A tyrosine on one of the helices of the target, a Mor transcription activator domain-containing protein, offers a binder both an aromatic surface and a hydrogen-bonding partner. Around it lie a phenylalanine, another tyrosine, aliphatic side chains, aspartates and arginines.

The target's sequence is: MLTSNGGDRLSENEVNLKLLESITGSEVFKQILKAFPGERLYIPGRGEFTSKQERNNAIRRDFYNGFDVDALAEKYKLSATSVYRIINDRG

The starting design, a 92-residue minibinder, is: SALEIKARRDRRRGALGVALVDRRTGEVVSGAMVRFRRDTEDYPRKIRELASELVDLLRADASEEDFPELFEDGRPDLDAAARVVEELLAAQ

Co-folded model of the target and the binder:
């Protein structure tokens, strides 16, 4: 049996938690732990999050530059209801 | 000031929108939309409802330095906001 040294490597989850704490600071991190005890949180991939965010920003920009809702629904392959939600959503 | 106000009307779908836009990048900083029914809604009343939304956007995301003409006594002015919204929609 091969044993690691006494300064064993952190698991991938432990590394991510330390990184999260370094980003938020200890106080916000403690609040996160209180809010989501035992939960699994999905963090969207950079491409997935960035692409969707970029699409929605483009939809808002296009609306205020003259595209009507039906044109946006067609251009972005979305329902009119989804287009309204995106335009009316502040973020 | 780096902000611009845009307003938009979609007559087919019965929507009025107003937004604060970053002038340099063209990105929408914040925005709001009101819906109206062409057959049952008082359009001037909906214009003032949209102006009230603009007041909220100005309070949250802008300052008197950005739009001095839209503030009175350090607060966004609803009547001024309504005139701006109406002018912007008329220019469409």
């Amino acid at each position: 049996m091969l044993t690691s040294n006494g300064g064993d490597r952190l698991s991938e989850n432990e590394v991510n938690l330390k990184l999260l704490e370094s980003i938020t600071g200890s106080e916000v991190f403690k609040q996160i732990l209180k809010a989501f005890p035992g939960e699994r949180l999905y963090i969207p991939g950079r491409g997935e999050f960035t692409s969707k965010q970029e699409r929605n920003n483009a939809i808002r920009r296009d609306f205020y530059n003259g595209f009507d809702v039906d044109a946006l629904a067609e251009k972005y392959k979305l329902s009119a209801t989804s287009v309204y939600r995106i335009i009316n959503d502040r973020g | 000031s780096a902000l611009e106000i845009k307003a938009r009307r979609d007559r087919r779908r019965g929507a009025l929108g107003v937004a604060l836009v970053d002038r340099r990048t063209g990105e929408v900083v914040s925005g709001a939309m009101v819906r109206f029914r062409r057959d049952t809604e008082d359009y001037p009343r909906k214009i003032r409802e949209l102006a009230s939304e603009l007041v909220d956007l100005l309070r949250a995301d802008a300052s008197e330095e950005d739009f001095p003409e839209l503030f009175e006594d350090g607060r966004p002015d609803l009547d001024a906001a309504a005139r701006v919204v109406e002018e912007l929609l008329a220019a469409q």

The structures and binding outcomes described here are all predictions, with no experimental measurement behind them.

That tyrosine is the target's Tyr64, met at the start by the binder's Lys6 and Arg8 on strand 1 and Val18 and Ala19 on strand 2. The binder's Arg13, Ala15, Met33 and Arg35 gather around the target's Tyr84. Each step makes substitutions in the baseline, the best design so far, and they are carried forward only if predicted binding improves.

Does the Arg8His variant outperform the starting design at binding? Yes, it is predicted to, and it becomes the baseline. The arginine on strand 1 hydrogen-bonds to the target's backbone at Phe63, Gly66 and Phe67, and lies against Phe63, Tyr64 and Gly66. Histidine stays against Phe63 and Gly66 and hydrogen-bonds to Asp68 instead. A compact polar ring may suit this target loop well enough to outweigh losses nearby: the binder's Asp10 stops packing against Val69, and its Arg13 loses a backbone hydrogen bond to Tyr84.

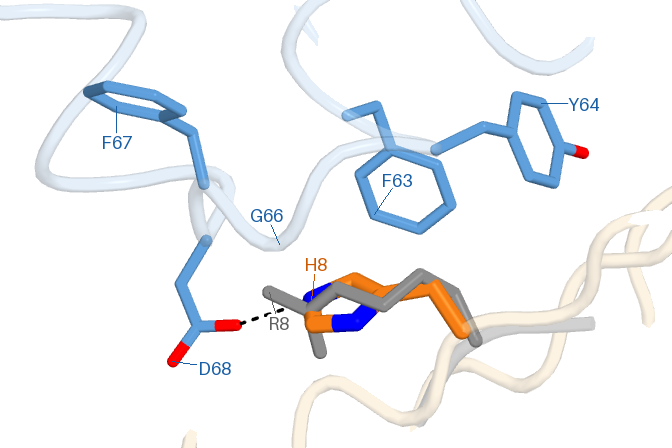
Arg8His, with the old side chain in gray, the new one in orange, and the target's Phe63, Tyr64, Gly66, Phe67 and Asp68 in blue. Only one of the repeated predictions is pictured each time, with dashes for its possible hydrogen bonds; some don't hold up in repeat predictions, and the text doesn't count them.

What happens to binding when the binder carries Ala7Met + Ser30Trp? Predicted binding stays about level. Position 7 on strand 1 only grazes the target's Tyr64 with either side chain. On strand 3, tryptophan rests against the target's Arg90, which serine scarcely reaches, but the added contact brings the pair no evident benefit.

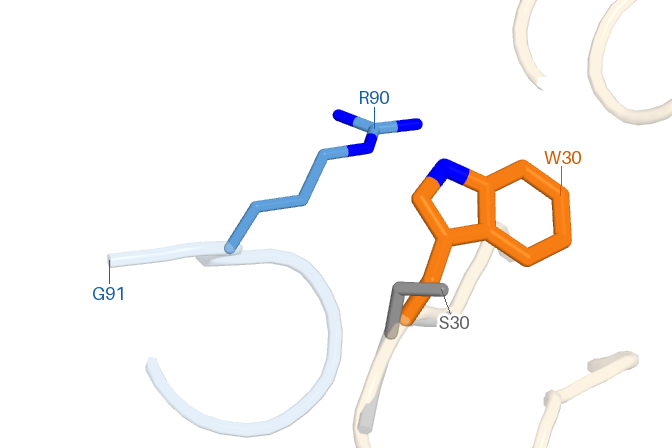
Ser30Trp beside the target's Arg90 and Gly91.

Is it true that the Asp10Glu + Ala19Val variant and the baseline bind about equally? No, the variant is predicted to bind far worse. In the baseline, the binder's Asp10 sits against the target's Asp68 and hydrogen-bonds to the backbone of Val69, while Ala19 on strand 2 touches Tyr64. The variant cannot be placed reliably on the target, so its contacts are unknown. Both substitutions add bulk and could crowd the interface, but their effects cannot be separated.

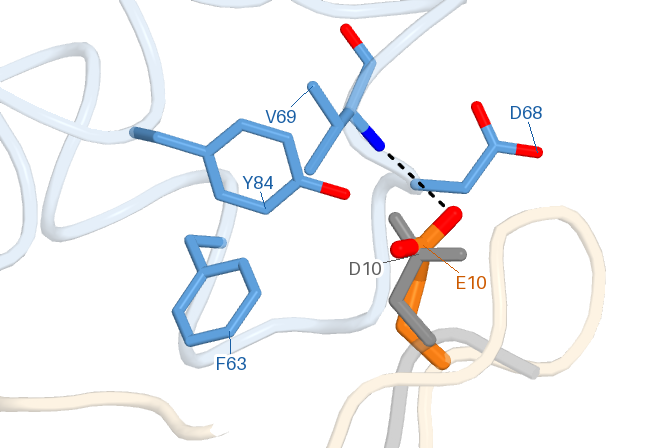
Asp10Glu with the target's Phe63, Asp68, Val69 and Tyr84.

Does Val28Trp + Ala60Trp outperform the baseline? No, it is predicted to underperform by a wide margin. The binder's loop residue Val28 leans on the target's Arg60, and tryptophan extends that contact to Tyr64, Arg90 and Gly91. Position 60, on the binder's helix 1, has no lasting contact before or after. These contacts do not explain the loss, though they show that touching more of the target need not help.

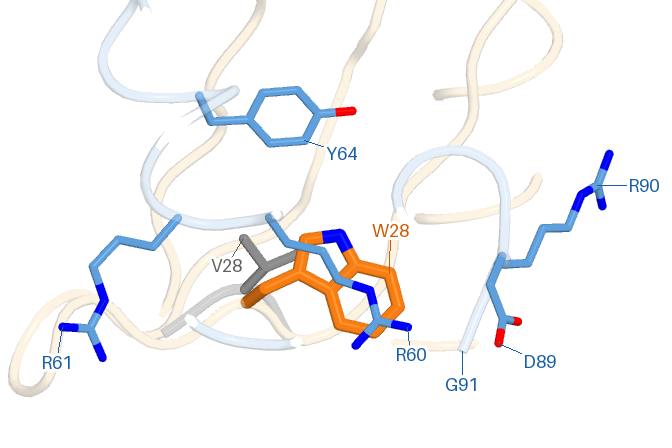
Val28Trp among target residues including Arg60, Tyr64, Arg90 and Gly91.

How does binding respond to Asp61Val + Asp73Gly? It is expected to stay level. Neither binder position, 61 on helix 1 or 73 in a loop, engages the target steadily in either form. The binder's Arg13 recovers its backbone hydrogen bond to the target's Tyr84, without apparent advantage.

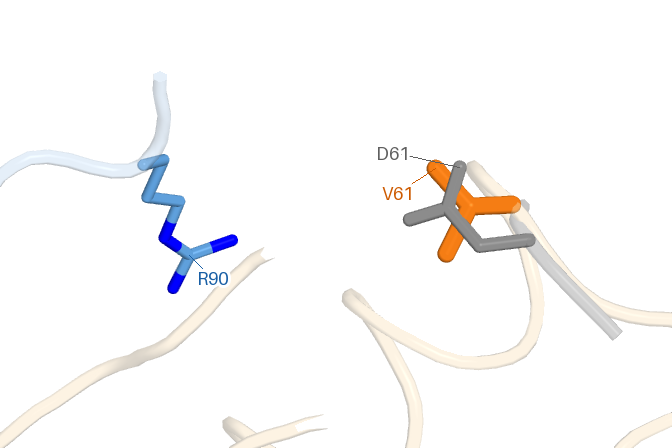
Asp61Val with the target's Arg90.

Do the Ala60Glu variant and the baseline bind about equally? Yes, according to the prediction. Alanine on the binder's helix 1 makes no stable contact, whereas glutamate forms a salt bridge with the target's Arg90. Charge pairs exposed to water often yield little net energy, which may be the case here. The baseline still carries only Arg8His.

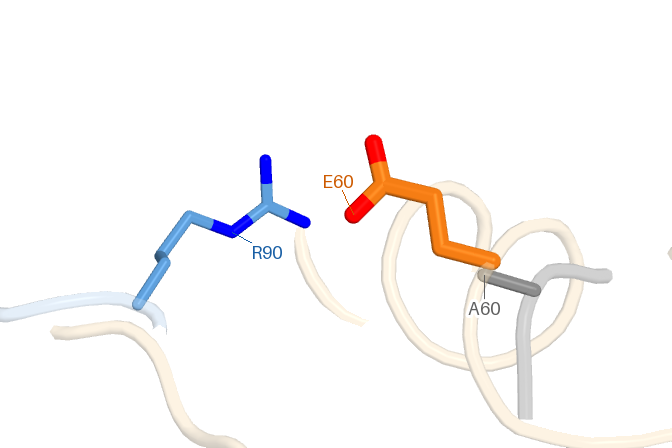
Ala60Glu and the target's Arg90.

Does Ala15Ile + Ala60Glu outperform the baseline? Yes, computed binding improves, and both substitutions are carried forward. On strand 2, alanine only brushes the target's Tyr84, while the larger, branched isoleucine packs against it. The binder's Glu60 has no steady partner this time. Since Ala60Glu alone makes no clear difference, the gain probably comes from isoleucine covering the tyrosine's nonpolar surface.

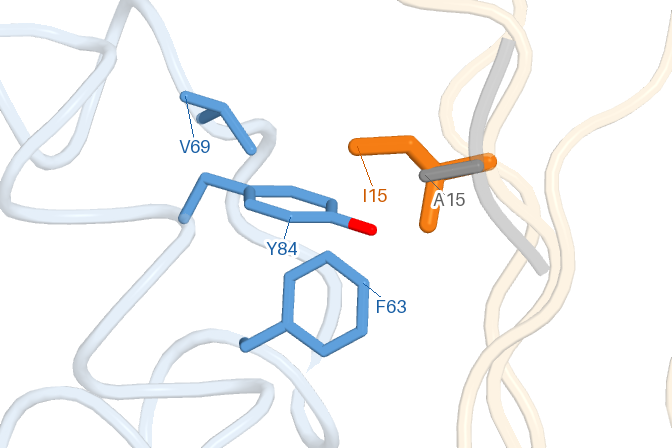
Ala15Ile with the target's Phe63, Val69 and Tyr84.

What happens when the binder carries Arg13Ser? Predicted binding deteriorates sharply. This loop arginine lies along the target's Val69 and forms a salt bridge with Asp70, and serine holds on to neither. Elsewhere, the binder's Arg35 loses its packing against Tyr84, although its Asp10 settles against Val69. Serine seems too short to bridge the gap from this loop to the target.

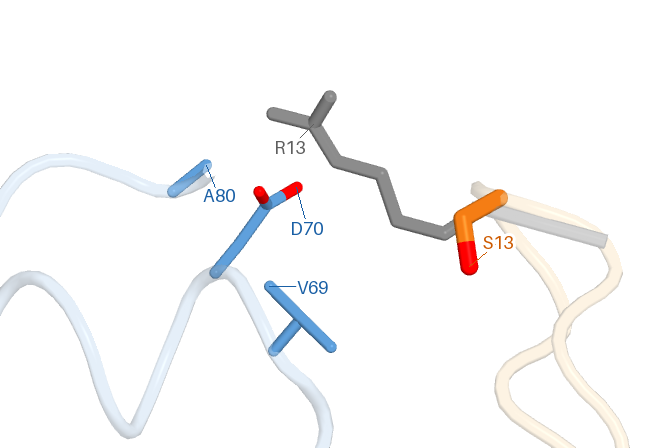
Arg13Ser with the target's Val69, Asp70 and Ala80.

Is the Leu78Ala variant about equal to the baseline at binding? Yes, their modelled binding is much the same. Position 78 is on the binder's helix 2, where neither leucine nor alanine keeps contact with the target, so trimming it presumably leaves the interface undisturbed.

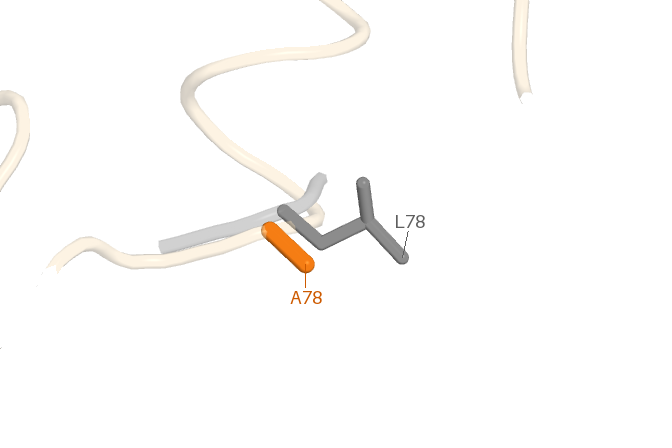
Leu78Ala, with no target residue near enough to be drawn.

Does Met33Phe bind better than the baseline? No, it is predicted to bind worse. Methionine on strand 3 fits against the target's Tyr84, Ile87 and Asn88. Phenylalanine retains Ile87 and Asn88 but loses Tyr84. Both side chains are hydrophobic, so shape is the likely difficulty: a broad, rigid ring may settle less well against this helix.

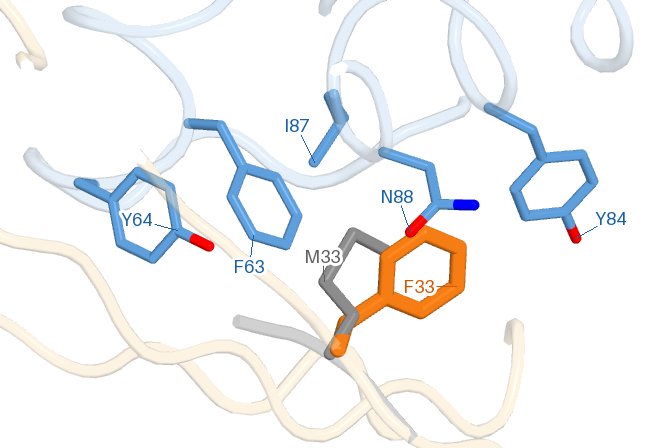
Met33Phe among target residues including Tyr84, Ile87 and Asn88.

What does Arg35Lys do to binding? In the prediction, it stays level. Both arginine and lysine reach from strand 3 to lie against the target's Tyr84. They share a long chain and a positive charge, and arginine's flat guanidinium group appears dispensable.

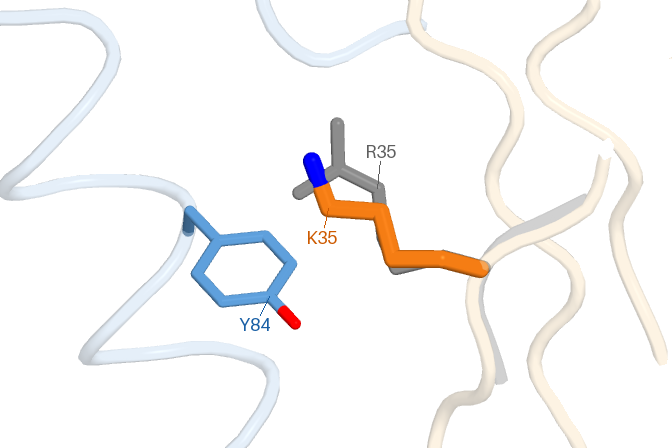
Arg35Lys next to the target's Tyr84.

Is it true that Asp10His and the baseline bind about equally? No, the variant's computed binding is far worse. Aspartate on strand 1 hydrogen-bonds to the backbone of the target's Val69 and touches Asp68, despite their shared negative charge. Histidine would remove that repulsion, yet no dependable bound arrangement emerges. The site probably favors a short hydrogen-bond acceptor, a reading that also fits the earlier variant containing Asp10Glu.

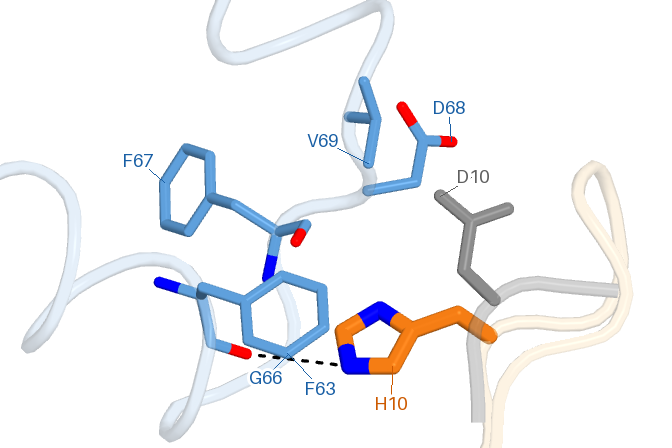
Asp10His with the target's Phe63, Gly66, Phe67, Asp68 and Val69.

Does Val18Ile outperform the baseline? No, they are predicted to perform alike. This strand 2 residue hydrogen-bonds to the target's Tyr64 through its backbone, and isoleucine does the same. A slightly larger side chain would not be expected to add much to a main-chain interaction.

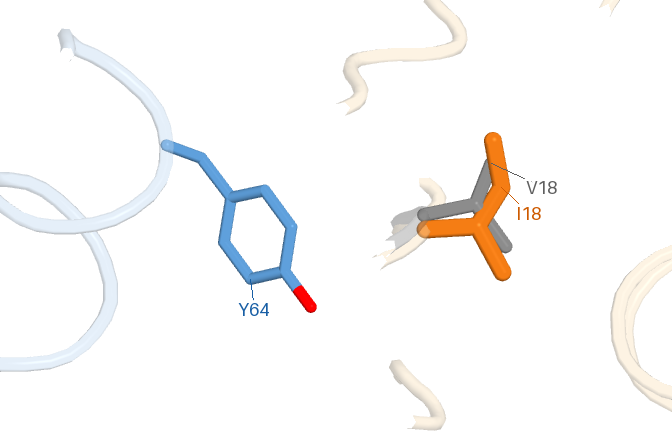
Val18Ile beside the target's Tyr64.

What happens to binding with Arg12His? It probably stays level, going by the prediction. In the baseline, this loop arginine only skims the target's Asp70, and histidine has similarly faint contact with Asp68 and Asp70, so there seems little to lose. The binder's Glu60 gains a salt bridge to the target's Arg90, again with no clear benefit.

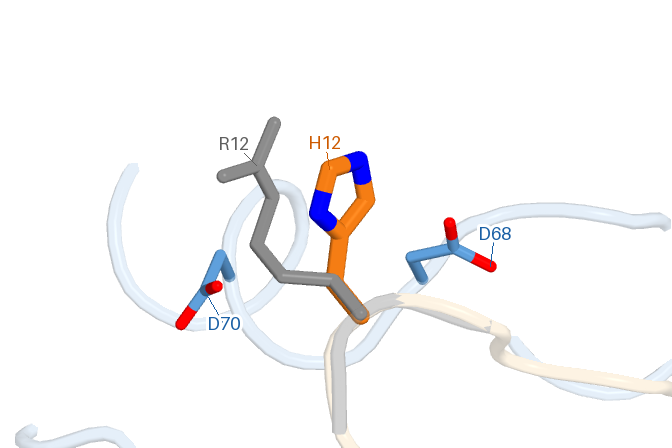
Arg12His near the target's Asp68 and Asp70.

Are Glu27Asp and the baseline about evenly matched? Yes, their predicted binding is similar. Although shorter, aspartate preserves the salt bridge from this binder loop to the target's Arg61, which suggests that either length serves. The neighboring binder residue Val28 picks up contact with the target's Tyr64.

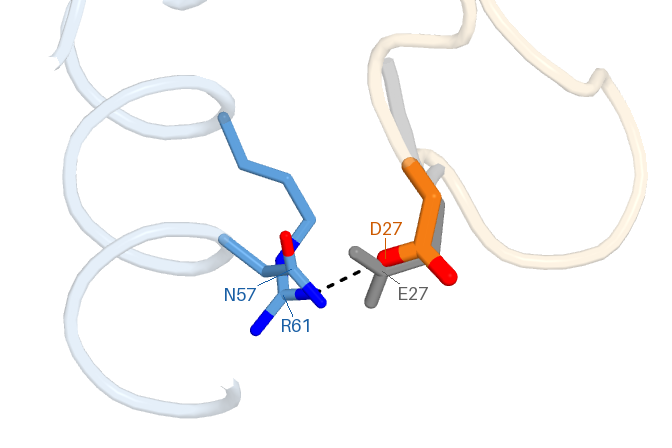
Glu27Asp with the target's Asn57 and Arg61.

Does Arg13Met outperform the baseline? No, the two are computed to perform alike, so arginine stays. Methionine gives up the salt bridge to the target's Asp70 but still lies against Val69. Serine, which loses both, fares much worse. Together these variants suggest that this loop position depends more on reach and packing than on positive charge.

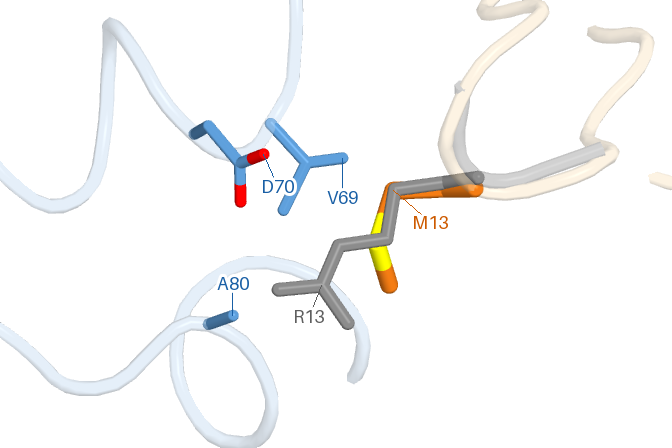
Arg13Met with the target's Val69, Asp70 and Ala80.

How does binding change with Glu53Lys? It is predicted to hold level. Glutamate on the binder's helix 1 has only a glancing contact with the target's Arg90, and lysine has no persistent contact at all, while the binder's His8 gains packing against Tyr64. The charge reversal is probably tolerated because the original contact is so marginal.

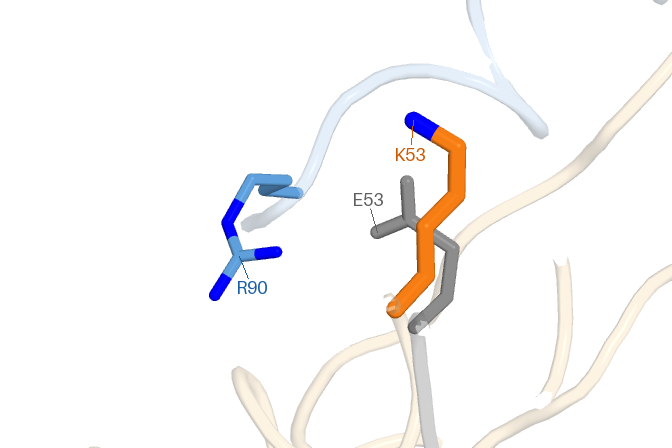
Glu53Lys and the target's Arg90.

Is it true that Met33Val and the baseline bind about equally? No, the variant is predicted to bind better, and it becomes the baseline. Valine on strand 3 keeps methionine's contacts with the target's Tyr84, Ile87 and Asn88. In addition, the binder's His8 now meets Tyr64 and its Ile15 reaches Ile87. A compact hydrophobic side chain may let its neighbors settle closer, which would also fit the loss with bulky phenylalanine.

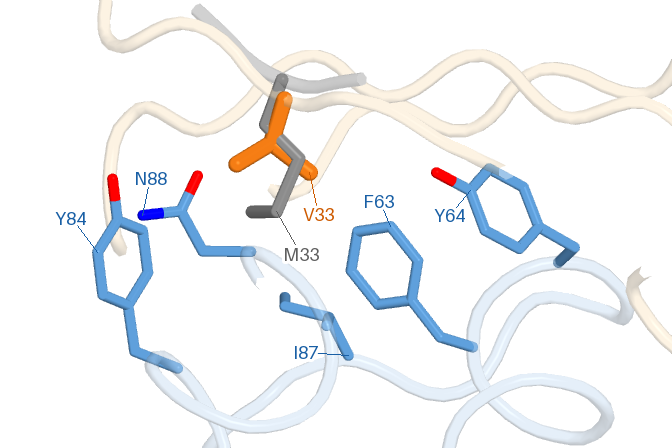
Met33Val with the target's Phe63, Tyr64, Tyr84, Ile87 and Asn88.

Does Gly17Phe outperform the baseline? No, its predicted binding is far poorer. Glycine on strand 2 lightly touches the target's Phe63 and Tyr64, and with phenylalanine the binder finds no trustworthy position on the target. Light contact need not mean spare room: the strand may pass too close to the target to admit a ring.

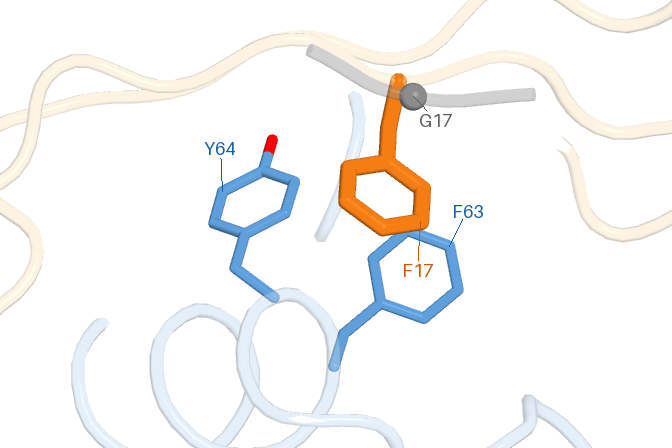
Gly17Phe with the target's Phe63 and Tyr64.

Which design is best overall? It is the one carrying Arg8His + Ala15Ile + Met33Val + Ala60Glu, which is predicted to bind far better than the start and has a confidently modelled interface.

Its sequence is: SALEIKAHRDRRRGILGVALVDRRTGEVVSGAVVRFRRDTEDYPRKIRELASELVDLLREDASEEDFPELFEDGRPDLDAAARVVEELLAAQ

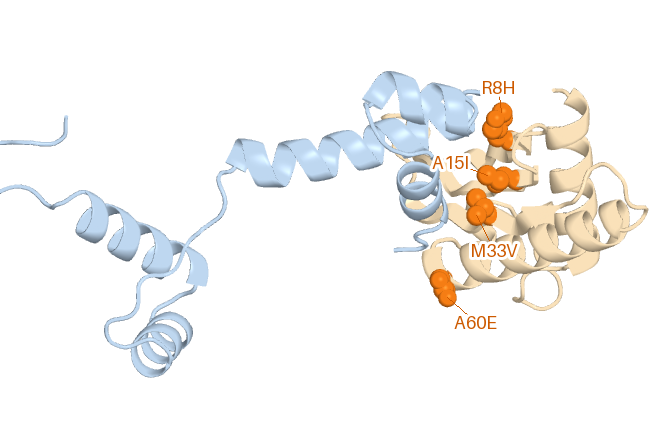
The whole final complex, with the target in pale blue, the binder in pale orange and the side chains that differ from the start as orange spheres.

What does this target want from a binder? The predictions favor a close fit around its Tyr64 and Tyr84. At Tyr64, the binder's Lys6, His8 and Ala19 supply packing, while its Val18 and Ala32 supply backbone hydrogen bonds. Along the adjoining stretch of the target, they favor histidine at binder position 8, bonding to Asp68, and aspartate at 10, bonding to the backbone of Val69. At the target's Tyr84 and Ile87, they favor branched hydrophobic side chains, isoleucine at 15 and valine at 33, with arginine or lysine at 35 also covering Tyr84. Binder position 13 appears to need a long side chain, either arginine or methionine.

The predictions argue against phenylalanine at binder positions 17 and 33, serine at 13 and histidine at 10, and against enlarging 10 and 19 together or pairing tryptophans at 28 and 60. The binder's Glu53 and Glu60 both form salt bridges with the target's Arg90 in the final model, but changing either position alone makes little difference. The modelled gains come instead with modestly sized side chains fitted around the target's aromatic residues.